The target, a DUF4249 family protein from Larkinella: MKLKKYFILVFISLLGGCADRSFWVDDVSEKQTFIVKKSSPIPMIDPLVKVYVKGYLDGKALVYIPNGPGIIDDFYTIKLNKGYIKKGLSRAFTYQQFSIVYQPITAKSGHLEIDVDAP

The starting nanobody: QVQLVESGGGVVQTGDSLMLSCTVSGHTSDILVMGWFRQTPRKQREFVAAIIVIIGKTIYGNSVKGRFTVSRDNAKNMVYLRMNSLKPEDTAVYFCAVLRRFYTNVNRPSNYDYWGQGTQVTVSS

This is the structural model for those sequences.
């Protein structure tokens, strides 16, 4: 029996520029909600919210910003497929406090990091 | 220095409704989320429901969605859990809790800073 040494490459994500708020999806098989806020206390200065998702999933999932009661709006949704993930979205969004939702569809295992830039 | 007191627990029949209340006092100005959790003797605390204070958004655990409603009285710093169509599986000690930190998972009890003592709900078959 040959034992091979495994070098686990810890993929160190380079945070792009001003993304100073990140969190992990610690169980990709369950829906999770994260509370976030804009950096600026003055509304409407920069309406763009940027969300980046990276990692790996064994199935499908969504990452979205809710924009209204009970509605998942495609405009504010990142669709995630099986495999390695490096996806983002940049959309005008003026609420000072909001949530980001991870919603699995078929994903059961994996690891994801979500980075938010909300000036 | 936040104190939470639950009330409204009791013994009910399958199919009944019950409303729990939680009074929140002390330093309440930085509360972001008011949540409900439940626990049975041999299980970890399960997320039931939460309300995000500033935006009024409600969040439900899968096992209670469509049957339970969380709401808040802004003037009185009270949060409520209305439980409809109760089942024996809903039997547990119910806790209210407050979360004060951004960039945290609302569904995880370890992220909540202050907890009430709990109130027992028992649903007879």
């Amino acid at each position: 029996m040959k034992l091979k040494k495994y070098f686990i490459l810890v993929f160190i994500s380079l945070l792009g520029g001003c993304a100073d708020r990140s969190f992990w999806v610690d169980d990709v098989s369950e829906k999770q909600t994260f509370i976030v806020k804009k950096s600026s206390p003055i509304p409407m200065i920069d309406p763009l919210v940027k969300v980046y998702v990276k990692g790996y999933l064994d199935g499908k999932a969504l990452v979205y910003i809710p924009n209204g009661p009970g509605i998942i709006d495609d405009f504010y949704t990142i669709k995630l497929n099986k495999g390695y993930i490096k996806k983002g979205l940049s959309r005008a969004f003026t609420y000072q406090q909001f949530s980001i939702v991870y919603q699995p569809i078929t994903a059961k295992s994996g690891h994801l990091e979500i980075d938010v830039d909300a000036p | 220095q936040v104190q939470l007191v639950e009330s409204g627990g009791g013994v009910v029949q399958t199919g009944d409704s019950l409303m729990l209340s939680c009074t929140v006092s002390g330093h309440t100005s930085d509360i972001l989320v008011m949540g409900w959790f439940r626990q049975t003797p041999r299980k970890q605390r399960e997320f039931v429901a939460a309300i995000i204070v500033i935006i009024g958004k409600t969040i439900y655990g899968n096992s209670v969605k469509g049957r339970f409603t969380v709401s808040r009285d802004n003037a009185k710093n009270m949060v409520y859990l209305r439980m409809n169509s109760l089942k024996p599986e809903d039997t547990a000690v119910y806790f209210c809790a407050v979360l004060r930190r951004f960039y945290t998972n609302v569904n995880r009890p370890s992220n909540y800073d202050y907890w009430g003592q709990g109130t027992q709900v028992t649903v007879s078959s």

The site of interest includes target strand residues Q32 to K37, F23, W24, Q97 to S99 and V116, with loops that carry charged side chains. Numbering is sequential along each chain and follows no antibody scheme, and residues belong to the nanobody unless marked as the target's. Every structure here is predicted, and every verdict on binding is computed from those structures, not measured.

The starting design, which the model cannot place reliably on the target, is the first running best. The CDR3 substitution Y103->V is predicted to weaken binding. An aromatic ring gives way to a small branched side chain, but neither design has dependable contacts to explain the result.

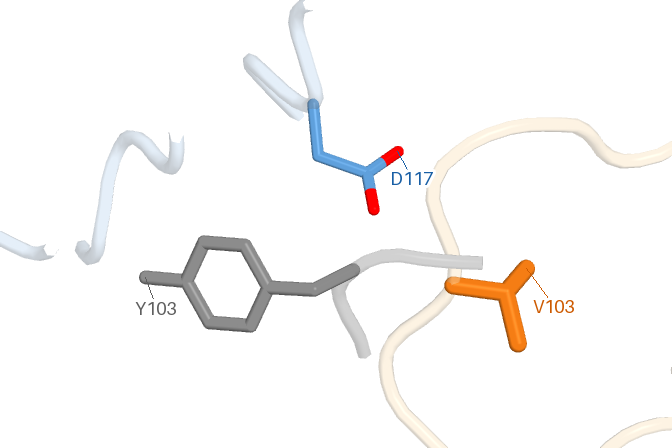
Y103->V near target D117, with the old side chain gray, the new one orange and target residues blue. Throughout, dashed lines are the polar contacts of just the one model drawn; some don't hold up in repeat predictions, and the text doesn't count them.

The variant with F102->Y and N107->D is predicted to bind more weakly than the start. It adds a hydroxyl and a negative charge to CDR3, and its placement remains uncertain.

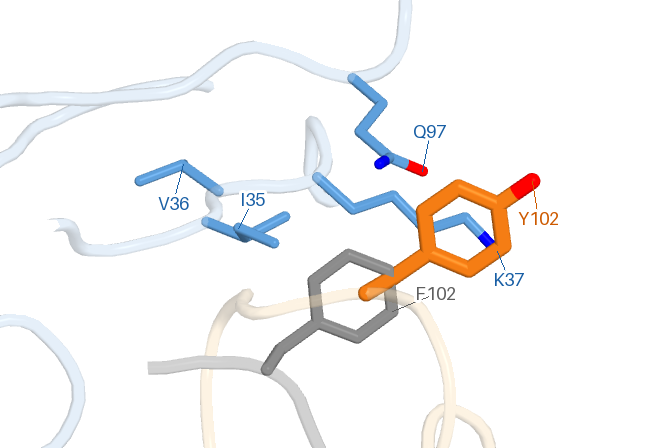
F102->Y with target I35, V36, K37 and Q97.

With F102->L and N107->F, binding is again less likely, by the model. Hydrophobic side chains at both positions bring no settled binding mode either.

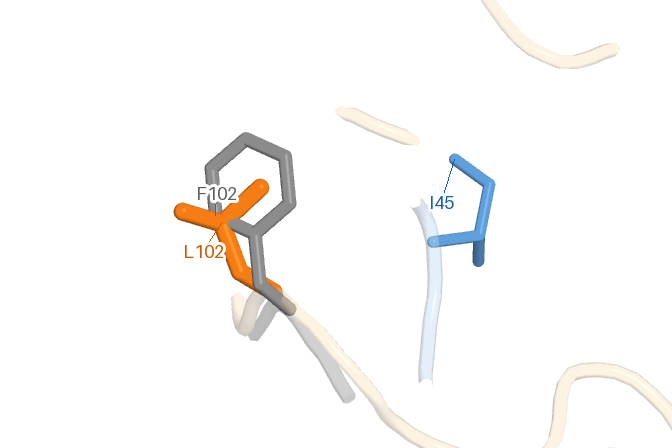
F102->L with target I45.

Combining T104->V with N105->H is predicted to weaken binding. A methyl replaces a hydroxyl and an imidazole replaces an amide, with no trustworthy contacts to interpret.

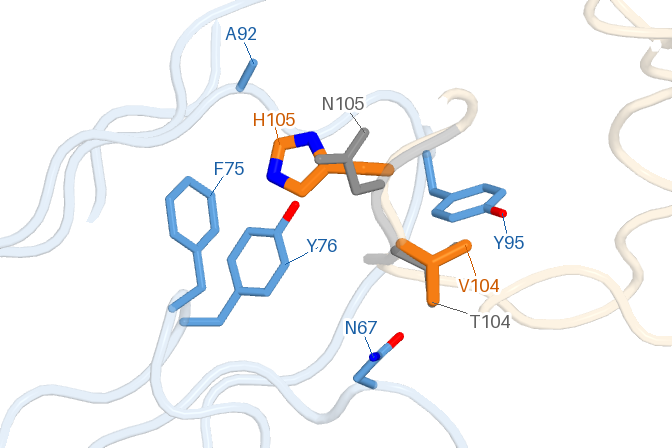
T104->V and N105->H with target N67, F75, Y76, A92 and Y95.

Y103->W also gives weaker predicted binding than the start. In this sequence, enlarging the ring defines an interface no better than removing it does.

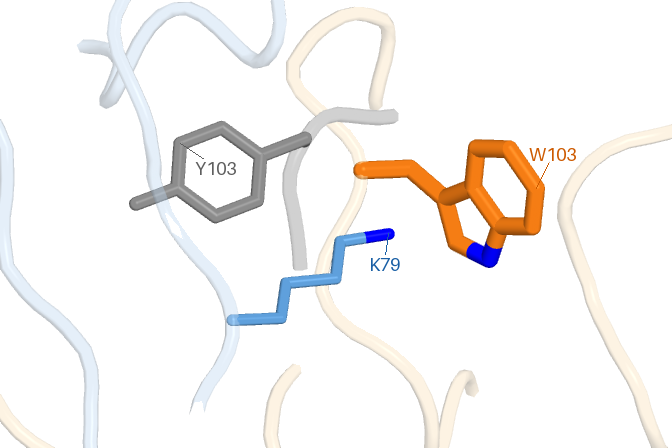
Y103->W with target K79.

The variant carrying Y103->N and T104->V is predicted to bind far more tightly, and it becomes the running best. A defined interface appears. N103 hydrogen-bonds to target R21 and the backbone of target K37, and rests against target R21 and F23. Both N103 and V104 form main-chain hydrogen bonds with target I35, which V104 also lies against.

This pattern suggests that CDR3 pairs with the target strand, an arrangement suited to valine's preference for extended backbones. Neither substitution earns the credit alone, however, since V104 brought no such gain alongside H105.

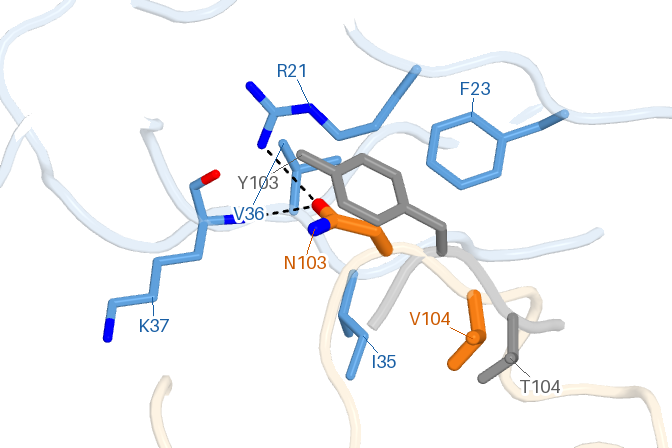
Y103->N and T104->V with target R21, F23, I35, V36 and K37.

On this background, M34->S in CDR1 is predicted to weaken binding greatly, and the defined interface disappears. M34 has no consistent target contact. This position usually faces a nanobody's core, so a small polar serine may undermine support for the loops.

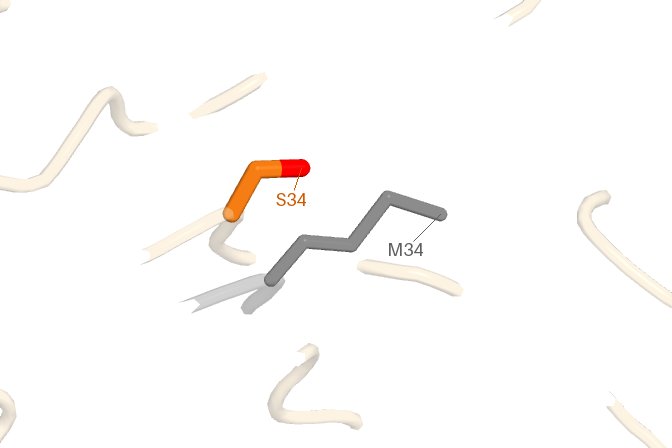
M34->S, with no target residue close enough to draw.

R101->Q with N107->S makes binding far less likely, by the model. In the running best, R101 only grazes target I35, while N107 hydrogen-bonds to the backbone of target T33. The variant has no reliable placement. Serine may be too short to keep that bond, although the lost arginine could also matter.

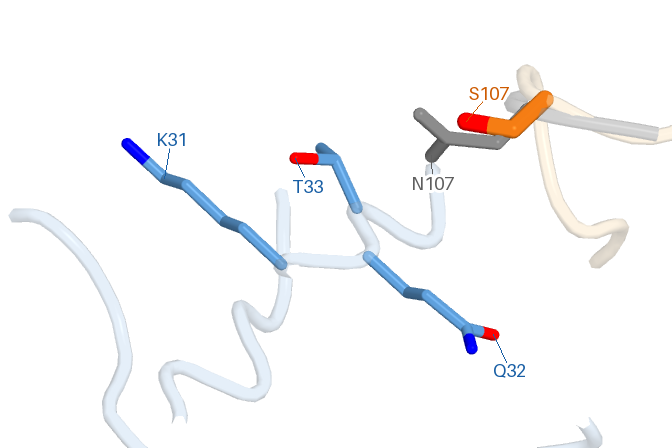
N107->S with target K31, Q32 and T33.

Under I59->A and N103->T, the modelled interface deteriorates sharply and loses its definition. I59, in CDR2, had only brushed target T33, whereas N103 had engaged target R21, F23, I35 and K37. Branching close to the backbone may fit position 103 poorly, but the two changes are not separated.

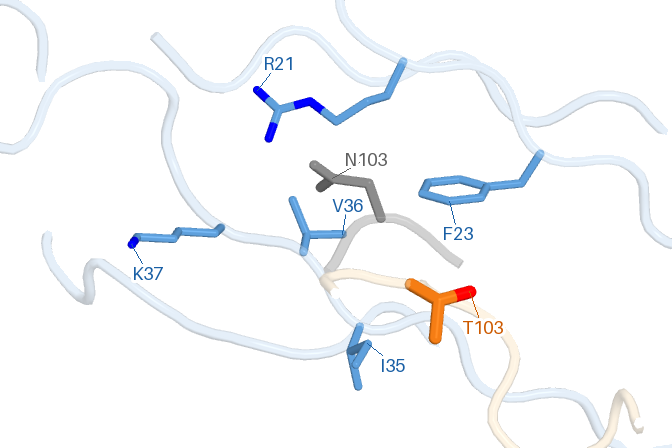
N103->T with target R21, F23, I35, V36 and K37.

D30->S in CDR1 and P109->A in CDR3 are together predicted to strengthen binding, and both enter the running best. Neither position touches the target consistently before or after, so contacts do not explain the gain. Removing a charge or freeing the backbone from proline might act indirectly.

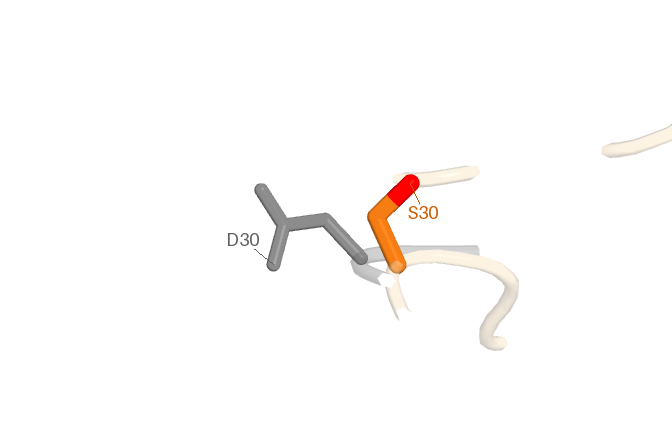
D30->S, with no target residue close enough to draw.

The variant with I55->N and N105->M is predicted to bind far more weakly and cannot be placed with confidence. I55 had lightly touched target Q97, F98 and S99, while N105 had hydrogen-bonded to target Q32 and leaned on target F34. Methionine cannot reproduce the amide's hydrogen bonding, a plausible cost alongside the loss of a hydrophobic side chain from CDR2.

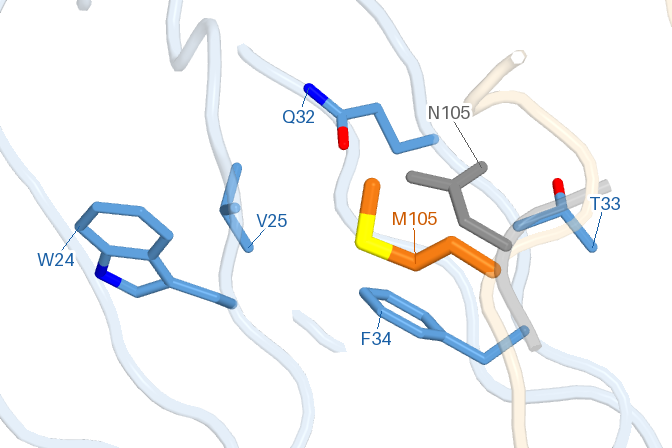
N105->M with target W24, V25, Q32, T33 and F34.

With L99->F and R101->K, the modelled interface deteriorates markedly, though it stays defined. Position 99 loses its faint contact with target I35, and K101 grazes that residue as arginine did. F102 gains contact with target I35 while V104 loses it. These modest shifts do not readily explain so large a decline.

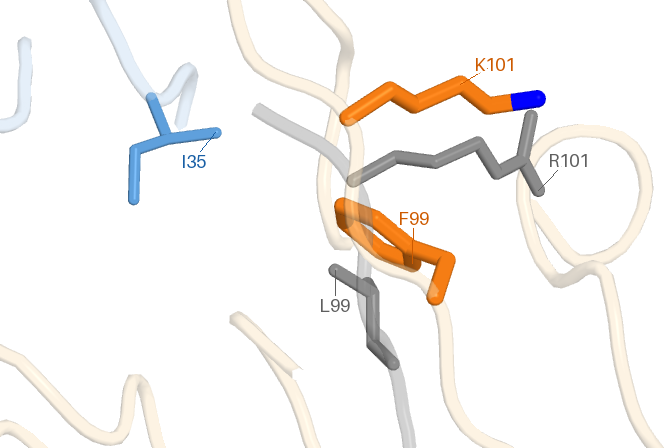
L99->F and R101->K with target I35.

Pairing I52->V with V104->D is predicted to weaken binding severely, leaving no dependable complex. Both I52 and V104 had rested against target I35. Shortening one and charging the other probably spoils this hydrophobic patch, and aspartate is also a poor strand former.

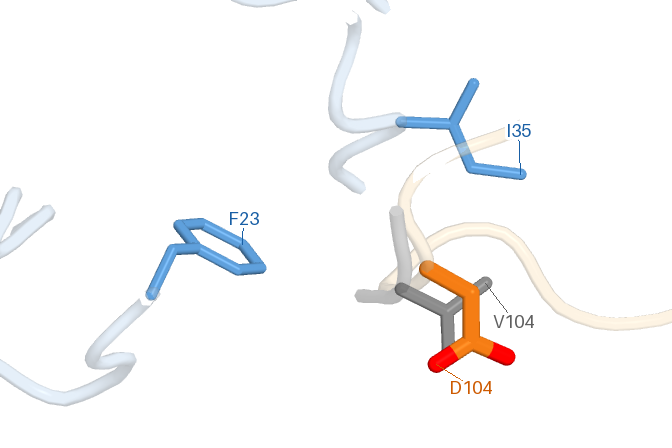
V104->D with target F23 and I35.

The F102->W and V106->E variant is far less likely to bind, by the model, and its position is uncertain. F102 had lain against target K37 and Q97. V106 had paired with the backbone of target T33 and covered part of target I35. A carboxylate beside that isoleucine is a likely penalty, though the bulkier ring at 102 may contribute.

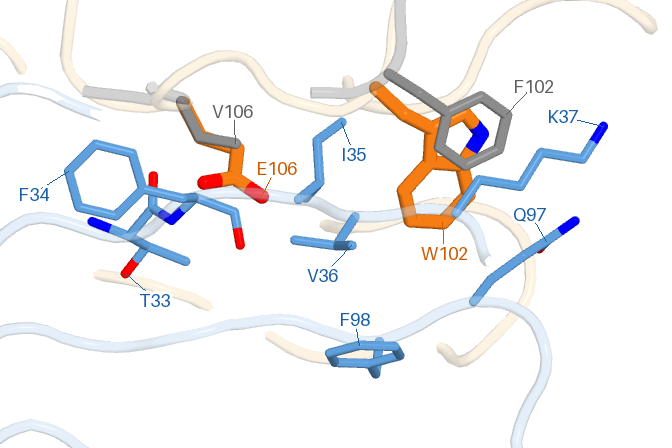
F102->W and V106->E with target T33 to K37, Q97 and F98.

K57->D, in CDR2, is predicted to strengthen binding and joins the running best. Lysine had only skimmed target P66. Aspartate forms a salt bridge with target K31 and a hydrogen bond to the backbone of target G70, suggesting that a negative charge suits this region better.

The surrounding contacts shift too. V33 meets target I35, I55 settles against target P66, and T58 gains a backbone hydrogen bond with target K31. Meanwhile, L32 and V104 lose their packing against target I35, and N62 loses its hydrogen bond to target E30.

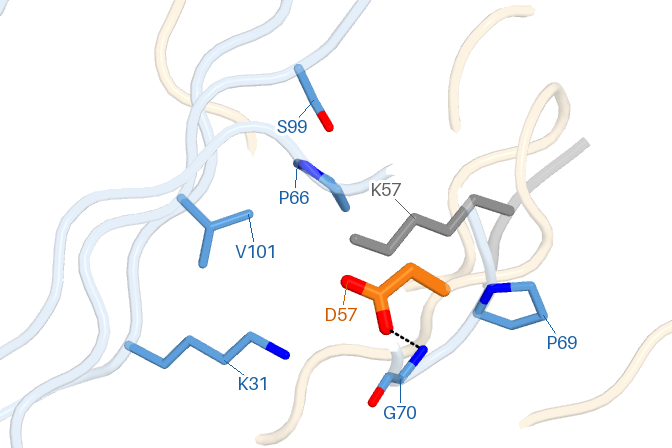
K57->D with target K31, P66, P69, G70, S99 and V101.

R101->F with R108->Y yields much weaker predicted binding. Position 101 remains at the fringe of target I35, but the salt bridge from R108 to target D26 becomes a tyrosine hydrogen bond. Losing the charge pair is the most visible explanation, although this variant does not isolate it.

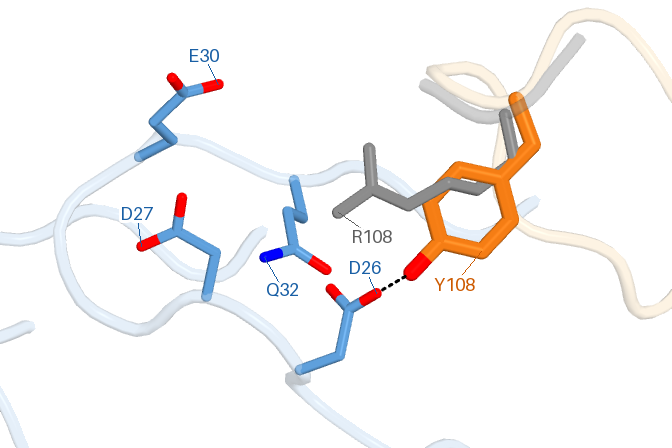
R108->Y with target D26, D27, E30 and Q32.

With V53->N and N103->W, the modelled interface improves, and both substitutions are carried forward. Position 53 makes no lasting target contact in either form. W103 gives up the hydrogen bond to the backbone of target K37, but keeps the main-chain pairing with target I35 and the contacts with target R21 and F23. It also reaches target V36 and V116.

The broad indole plausibly covers more hydrophobic surface, though N53 may share the credit. Tryptophan here was unfavorable in the starting design, so its value seems to depend on the surrounding sequence, perhaps on V104.

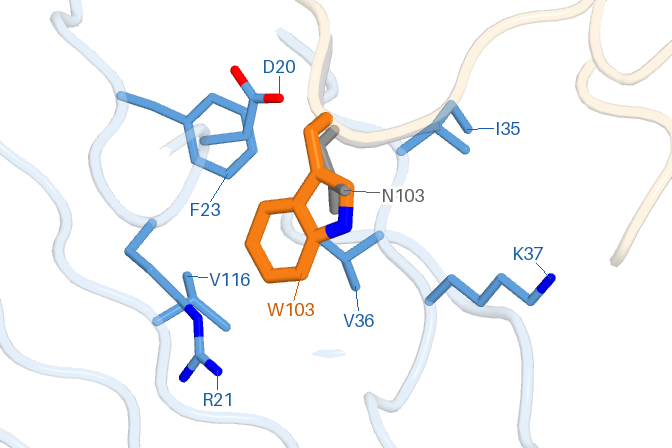
N103->W with target D20, R21, F23, I35, V36, K37 and V116.

I54->W with F102->D leaves predicted binding about the same, and the running best stands. W54 adds target I35 and F98 to the existing contact with target Q97. D102 loses target V36, stays against target I35 and K37, and hydrogen-bonds to target Q97. Elsewhere, I55 reaches target N67 and G68, and W103 bonds to the backbone of target K37. These gains may simply offset the loss of the phenyl ring.

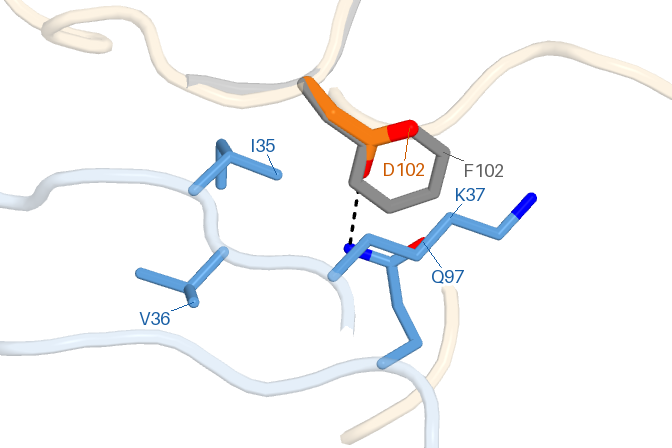
F102->D with target I35, V36, K37 and Q97.

The overall best design carries D30->S, V53->N, K57->D, Y103->W, T104->V and P109->A. It has a confidently modelled interface and is predicted to bind far more tightly than the start.

Its sequence is: QVQLVESGGGVVQTGDSLMLSCTVSGHTSSILVMGWFRQTPRKQREFVAAIINIIGDTIYGNSVKGRFTVSRDNAKNMVYLRMNSLKPEDTAVYFCAVLRRFWVNVNRASNYDYWGQGTQVTVSS

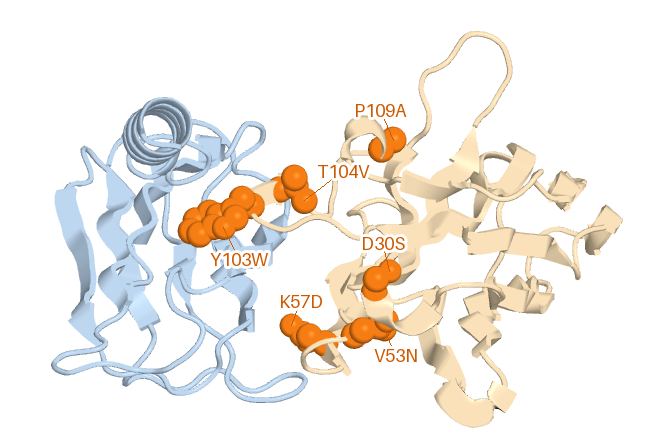
The final complex, with the target pale blue, the nanobody pale orange and side chains that differ from the start as orange spheres.

The predictions favor a binder whose CDR3 residues 103 to 107 run along the target strand, hydrogen-bonding to its backbone at target T33 and I35. They favor valine at 104 and hydrophobic side chains around target I35, supplied by V33, I52, F102 and V106, although 102 tolerates aspartate alongside W54. With that pairing in place, position 103 accommodates a large aromatic ring against target R21, F23, V36 and V116.

Around this center, the favored side chains are polar: amides at 105 and 107 for target Q32 and the nearby backbone, arginine at 108 for target D26, and aspartate at 57, which in the final design keeps its bond to target G70 but not its salt bridge. The predictions argue against acidic residues at 104 and 106, against giving up those amides or that arginine, and against serine in place of M34. Only the last of these warnings rests on a single substitution, and the others are inferred from pairs.